Researcher: The target is a DUF3515 domain-containing protein from Actinomycetota: MGRWRTVLTFAAVAMMTLSACAPTVRLQPAPEANAVECANMMVRLPDSIGELERRSVDAQSTAAYGDPTAVIVRCGLPRPGPSTLPCATVDGVDWLIDDGDQPRFVFLSYGLAPATEVIVDSDRVSGTEALQALSGAVASQSAPVGACLGAEDVFSE

The starting design is a 66-residue minibinder: GRTIRVRYLSKEGGVRWRIVPISDEAYDRLYRLRDSTEFQLFLMRIAEALFNDDDAEIERILAEIP

Predicted complex (target, then binder):
């Protein structure tokens, strides 16, 4: 048993431990990713969504959860205008819902500038659970400048 | 009367309500559409015009109701 075999054994073990980190998720920053409002949101994002752990990313004002990636967050999109897309309120944030590419759901915050996009793989986590985990951070970014509306109060006279 | 009540955000802060006069025909049409995404779009457009103090846009939106 030469000292050379012992050195090779330690080097092999050290290399395996160095490769234990999850790979970085490659993302694209939104046009206004450098906005202070996005920084306000980003510092309040959770470390996990249920069992989905937050991942390292390579784009400003983005986040990813799960391996393989199940939830993507991007802050800095243009605020959407009025829309026929379904709108739902989750913990005080209004979300436009694009379900046209299921099981992939795209949620876009309405009434906040800049907007935040949340992309969910609904085979991995429900859109409701993902938005409940994220809406507190998103709500903290800025004062709203719009809201989704319904009929409930319109015809009361 | 023929009015609707629109909730909007004020630039001065907070939620405000505006009473918007409309015709009998417009009221009946909006009421029939009240569960539609087209009605959601109408409300969101009016509320944004109110936020921007854009009376001309409000008039354009109301004129689009046949």
């Amino acid at each position: 048993m030469g000292r050379w075999r012992t050195v090779l054994t330690f080097a092999a073990v050290a290399m395996m431990t160095l490769s234990a980190c999850a790979p970085t998720v490659r993302l694209q920053p939104a046009p206004e990713a450098n906005a202070v409002e996005c920084a306000n949101m980003m510092v309040r994002l959770p470390d996990s969504i249920g069992e989905l752990e937050r991942r390292s990313v390579d784009a400003q004002s983005t986040a990813a959860y799960g391996d393989p990636t199940a939830v993507i967050v991007r802050c800095g999109l243009p605020r959407p205008g009025p829309s026929t897309l379904p709108c739902a309120t989750v913990d005080g944030v209004d979300w436009l819902i694009d379900d046209g590419d299921q099981p992939r759901f795209v949620f876009l915050s309405y009434g906040l500038a800049p907007a935040t996009e949340v992309i969910v793989d609904s085979d991995r986590v429900s859109g409701t659970e993902a938005l409940q985990a994220l809406s507190g951070a998103v709500a903290s970014q800025s004062a709203p400048v719009g809201a989704c509306l319904g009929a409930e109060d319109v015809f009361s006279e | 009367g023929r009015t609707i009540r629109v909730r909007y955000l004020s630039k001065e802060g907070g939620v405000r309500w505006r009473i918007v006069p409309i015709s009998d025909e417009a009221y009946d049409r909006l009421y029939r559409l009240r569960d539609s995404t087209e009605f959601q779009l109408f409300l969101m457009r009016i509320a944004e015009a109110l936020f921007n103090d854009d009376d001309a846009e409000i008039e354009r939106i109301l004129a689009e109701i046949p």

What does the site look like?

Modeller: The structures are modelled, so every effect on binding is a prediction too. The binder's first strand pairs with target Val154, its first helix gathers around target Phe155, and its second runs along the target's Pro82 to Leu85 loop. Residues numbered up to 66 here are the binder's; higher numbers are the target's.

Researcher: Suppose the first step introduces L9N+F39R. What happens to binding?

Modeller: Predicted binding decreases sharply, with no reliable pose. Leu9 lay against target Pro144 to Gly146, and Phe39 against Ala151, Val154 and Phe155. Polar replacements probably suit these greasy patches poorly, though either could be responsible.

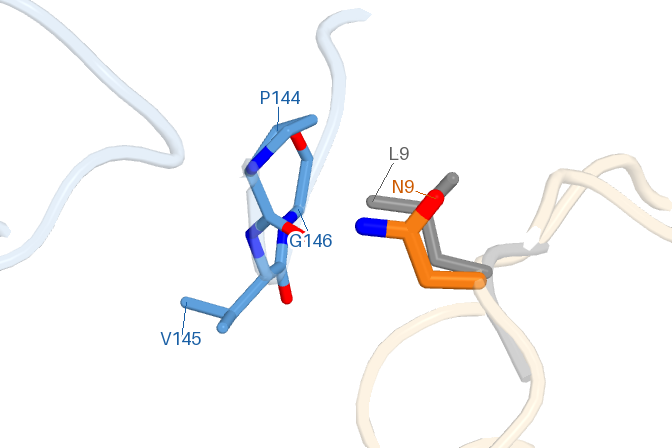
L9N laid onto the earlier pose near Pro144 to Gly146, with the old side chain gray, the new orange and target residues blue. The close-ups each come from a single predicted structure, whose polar contacts are dashed; the text follows the consensus of the predictions, so the two can differ.

Researcher: Is the interaction likely to be reinforced by Q40N?

Modeller: No, likely undermined. Gln40 hydrogen-bonds to the target backbone at Ser83 and Leu85. Asparagine, one carbon shorter, may not reach in this arrangement, and the placement becomes uncertain.

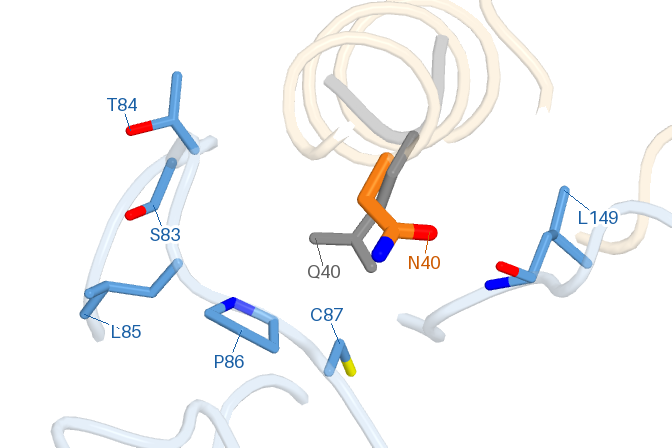
Q40N beside target Ser83 and Leu85.

Researcher: What happens to affinity with R34W?

Modeller: Predicted affinity falls. Arg34 rests on target Ala151 and Phe155. A rigid indole may not fit where that flexible chain does, but no dependable pose confirms this.

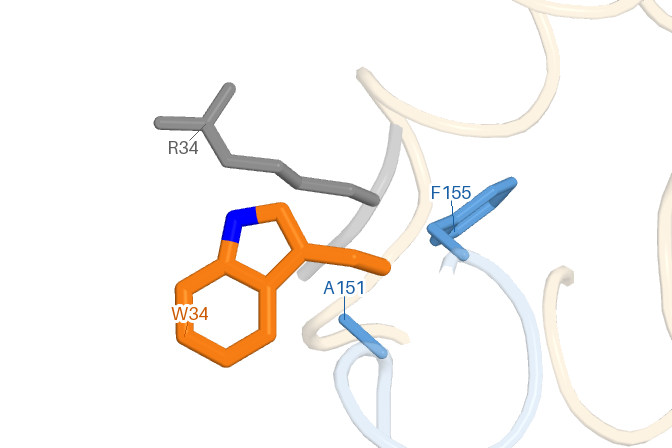
R34W beside target Ala151 and Phe155.

Researcher: Does R5Y+M44L bind less well than the baseline?

Modeller: Yes, far less well in the prediction, without settling convincingly. Arg5 pairs with target Val154 through its backbone, while Met44 contacts Pro82 and Tyr110. Branched leucine might fit there poorly, but the mutations can't be separated.

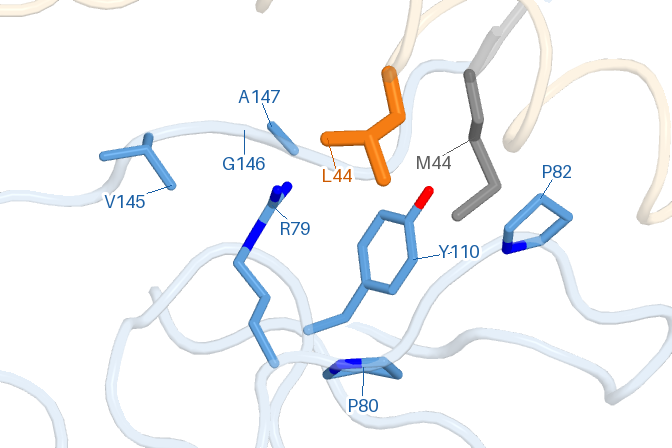
M44L near target Pro82 and Tyr110.

Researcher: Say we introduce I4F+Q40I. What happens?

Modeller: Computed binding decreases sharply, and the pose is unreliable. Isoleucine can't make Gln40's side-chain hydrogen bonds, and phenylalanine may crowd target Val154 and Phe155, where Ile4 sat.

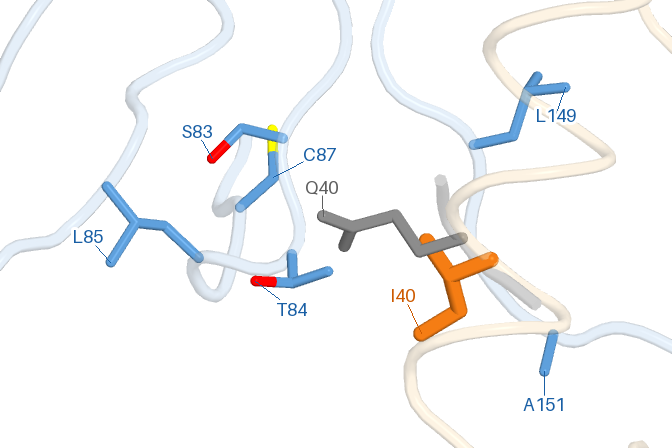
Q40I near target Ser83 and Leu85.

Researcher: Is L30E+E48R likely to strengthen the interaction?

Modeller: No, likely to weaken it, leaving no trustworthy pose. Leu30 touched target Phe155, and Glu48 made a salt bridge with Arg79 and a hydrogen bond to Tyr110. Either a charge beside the phenyl ring or arginine facing arginine could hurt.

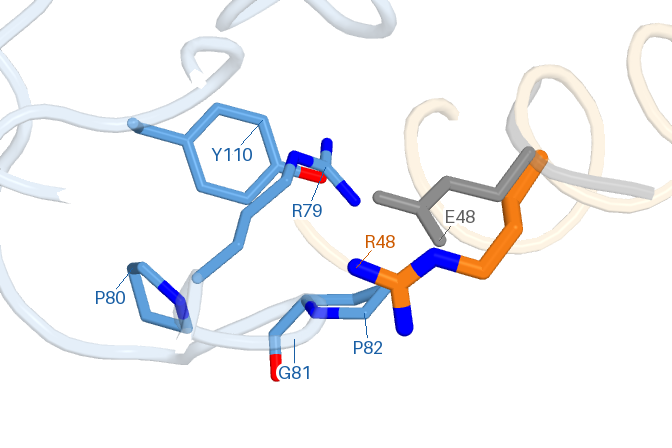
E48R laid onto the earlier pose near target Arg79, Pro82 and Tyr110.

Researcher: What does V15L+M44Q do to affinity?

Modeller: Predicted affinity rises greatly, making this the baseline. Val15 had no consistent contact, whereas the longer leucine reaches target Pro144, Val145 and Gly146. Gln44 keeps methionine's contacts and adds a hydrogen bond to Ser83's backbone. The binder shifts: Leu9 gives up Pro144 and Gly146, Trp17 gains Leu149, and Thr37 bonds to Thr84's backbone. Both mutations plausibly contribute.

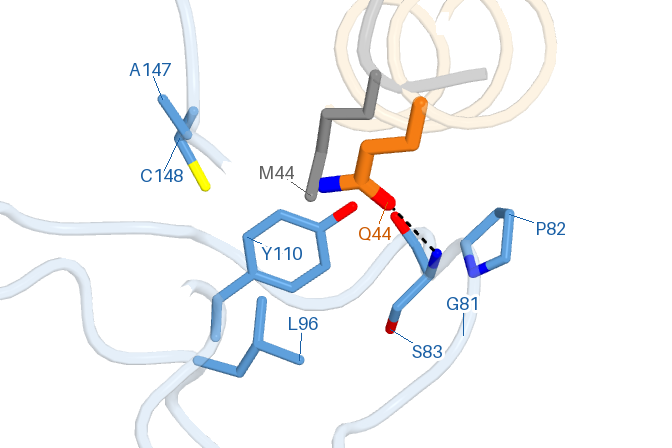
M44Q among target Pro82, Ser83 and Tyr110.

Researcher: Does L41Y bind less well than that baseline?

Modeller: No, it is predicted to bind better, and it carries forward. Leu41 touched target Pro82 and Thr84; tyrosine also covers Ser83, and Thr37 picks up Leu85. The broad ring probably covers this loop more fully.

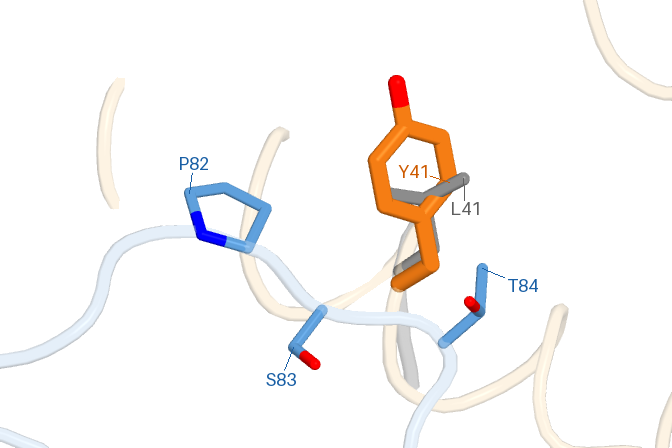
L41Y beside target Pro82, Ser83 and Thr84.

Researcher: Suppose Y31E goes in. What happens to binding?

Modeller: Modelled binding decreases sharply. Tyr31 lay against target Phe155, and glutamate makes no lasting contact. Ile4 loses Phe155 too, and Arg5's backbone pairing slips from Val154 to Phe155. The tyrosine ring seems to help hold this end in register.

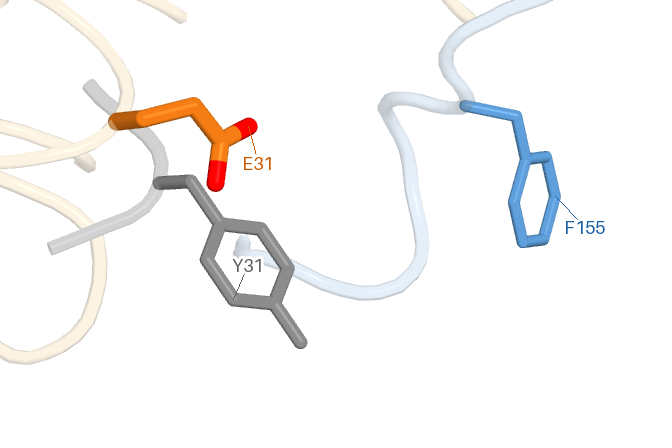
Y31E beside target Phe155.

Researcher: Is the interaction likely to be reinforced by R34S+F39N?

Modeller: No, likely badly undermined, with no credible placement. Arg34 touched target Ala151, and Phe39 spanned Gly150, Ala151, Val154 and Phe155. Two small polar residues presumably leave that surface uncovered.

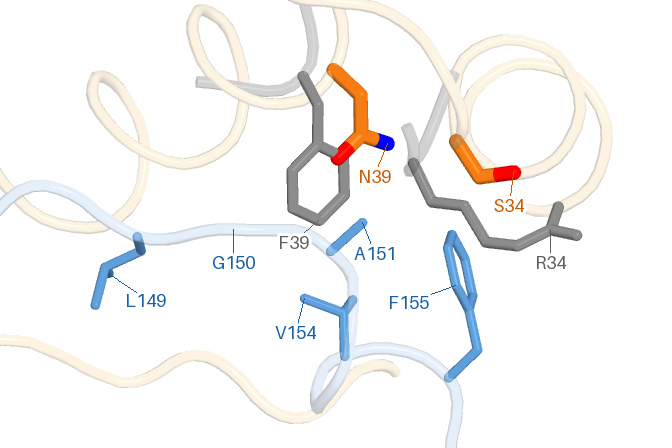
R34S+F39N near target Ala151, Val154 and Phe155.

Researcher: What happens to affinity with R5A+Q44N?

Modeller: Predicted affinity falls steeply. Ala5 keeps the pairing with target Val154 but loses arginine's hydrogen bond to Asp153's backbone. Asn44 still touches Pro82 and Tyr110, but bonds to Tyr110 instead of Ser83's backbone. Lost reach at either position could explain it.

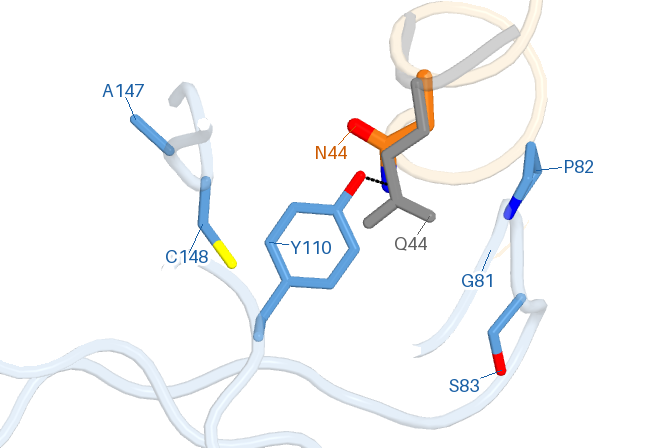
Q44N near target Pro82, Ser83 and Tyr110.

Researcher: Does I4L+R5M bind less well than the baseline?

Modeller: Yes, it is expected to bind far less well. Leu4 keeps target Val154 but loses Phe155. Met5 lacks the bond to Asp153 and pairs with Phe155 rather than Val154. The binder moves, and Leu15 leaves Pro144 and Val145, so local changes seem to unseat distant contacts.

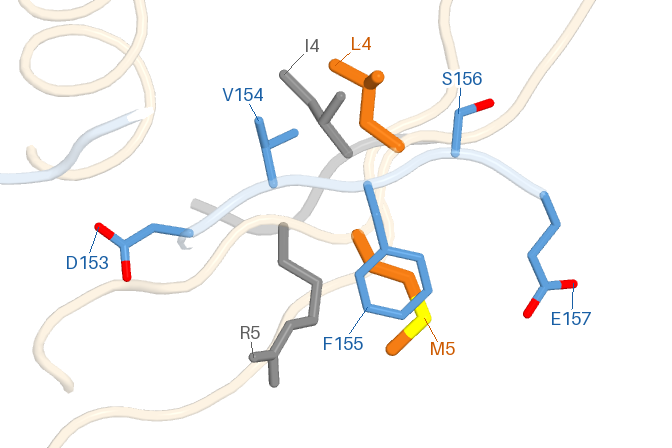
I4L+R5M along target Asp153 to Glu157.

Researcher: And if we introduce L9V+E48R?

Modeller: Predicted binding decreases sharply. Val9 still touches target Val145, and Arg48 touches Pro82, as Glu48 does in this baseline. Only Thr37's contact with Leu85 disappears, so the contacts don't explain so large a drop.

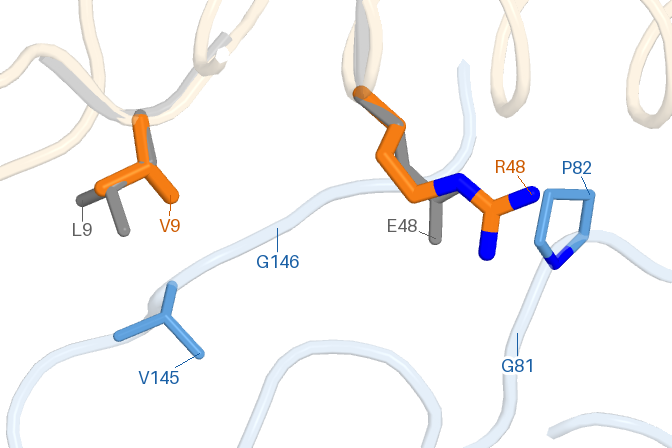
L9V+E48R near target Val145 and Pro82.

Researcher: Is Y31V likely to reinforce the interaction?

Modeller: No, likely to undermine it severely. Valine still touches target Phe155, but Arg5 loses Asp153, Arg7 trades Leu149 for Asp153, and Leu15 loses Pro144. Taken with Y31E, this suggests the position needs tyrosine's size or shape, beyond a simple hydrophobic contact.

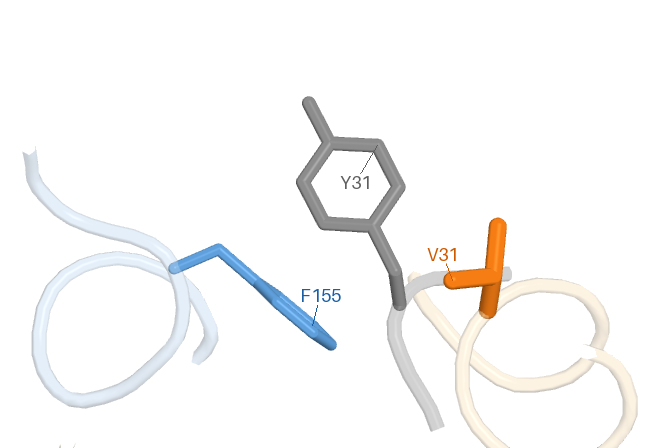
Y31V beside target Phe155.

Researcher: How does affinity respond to W17Y+L30M?

Modeller: Computed affinity falls steeply, and the pose is uncertain. Trp17 covered target Leu149 and Asp153, and Leu30 met Phe155. A smaller ring or a floppier chain may fit less snugly, conservative as both mutations look.

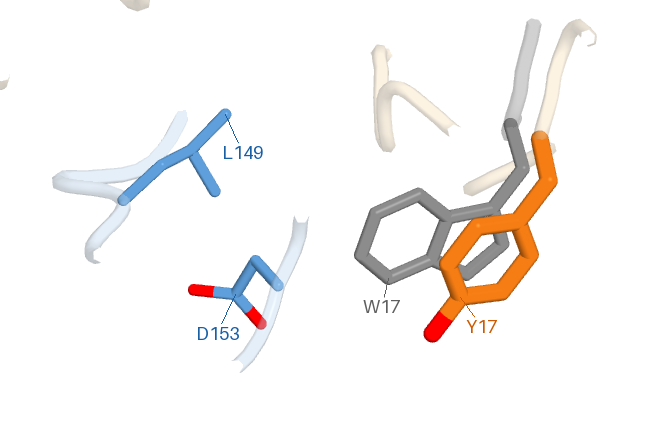
W17Y near target Leu149 and Asp153.

Researcher: Does Q40N+L43I bind less well than the baseline?

Modeller: No, it is predicted to bind better and becomes the baseline. By now Gln40 touches target Cys148 and Leu149 and bonds to Leu149's backbone. Asn40 keeps that bond and the Cys148 contact, while Ile43 retains leucine's contacts with Leu149 and Val154. Nothing new accounts for the gain. Q40N alone hurt the starting design, so perhaps its changed partners, or Ile43, make the shorter amide suitable.

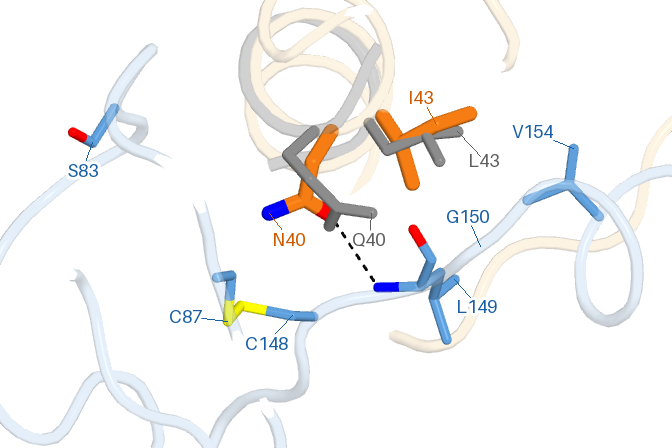
Q40N+L43I near target Cys148, Leu149 and Val154.

Researcher: Suppose we introduce Y31N+F39Q. What happens to binding?

Modeller: Predicted binding decreases sharply. Asn31 loses target Phe155, and Gln39 only grazes Ala151 where phenylalanine covered a broad patch. The binder shifts and Arg5 no longer pairs with Val154, probably because amides can't replace the rings' nonpolar surface.

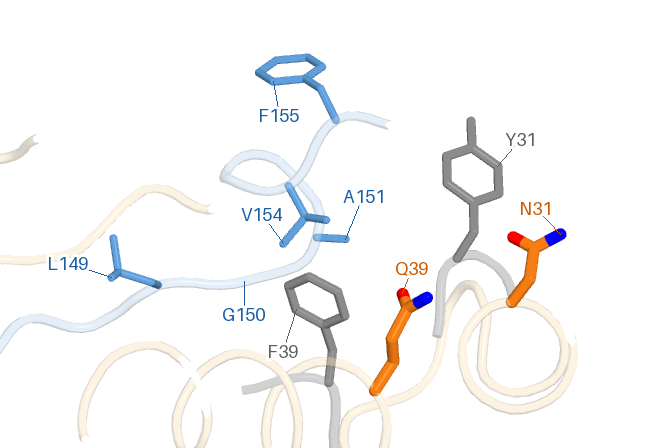
Y31N+F39Q near target Ala151, Val154 and Phe155.

Researcher: Which design comes out best overall?

Modeller: The one carrying V15L+Q40N+L41Y+L43I+M44Q, with a confidently modelled interface and far better predicted binding than the start: GRTIRVRYLSKEGGLRWRIVPISDEAYDRLYRLRDSTEFNYFIQRIAEALFNDDDAEIERILAEIP

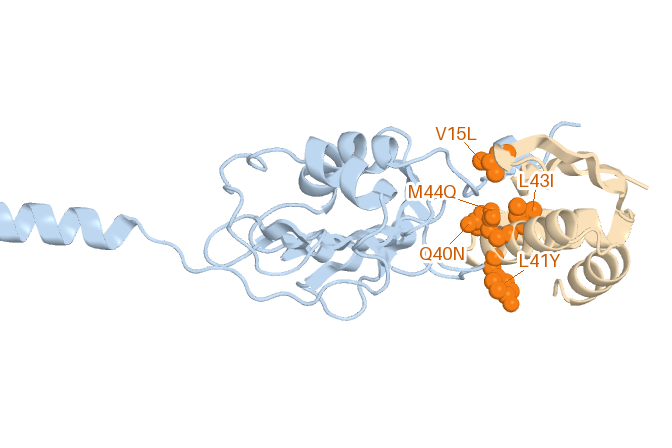
The final complex, with the target pale blue, the binder pale orange and side chains that differ from the start as orange spheres.

Researcher: So what does this target want from a binder?

Modeller: The predictions favor a hydrophobic cradle for target Val154 and Phe155, formed by binder Ile4, Tyr27, Leu30, Tyr31, Phe39 and Ile43, with Arg5 pairing alongside. They favor leucine at 15 against target Pro144 to Gly146, tryptophan at 17 on Leu149, and tyrosine at 41 over Pro82 to Thr84. At 40 and 44 they favor amides that reach exposed target backbone: Asn40 bonds to Leu149, and Gln44 ends up bonding to Ala147's backbone and to Tyr110. The best length probably depends on the pose.

They disfavor small or polar replacements for the rings at 31 and 39, tryptophan at 34, and changes that pull the first strand out of register. Variants that replace Arg5 or put arginine at 48 also fare worse, though those mutations, like those at 39, always come paired with another.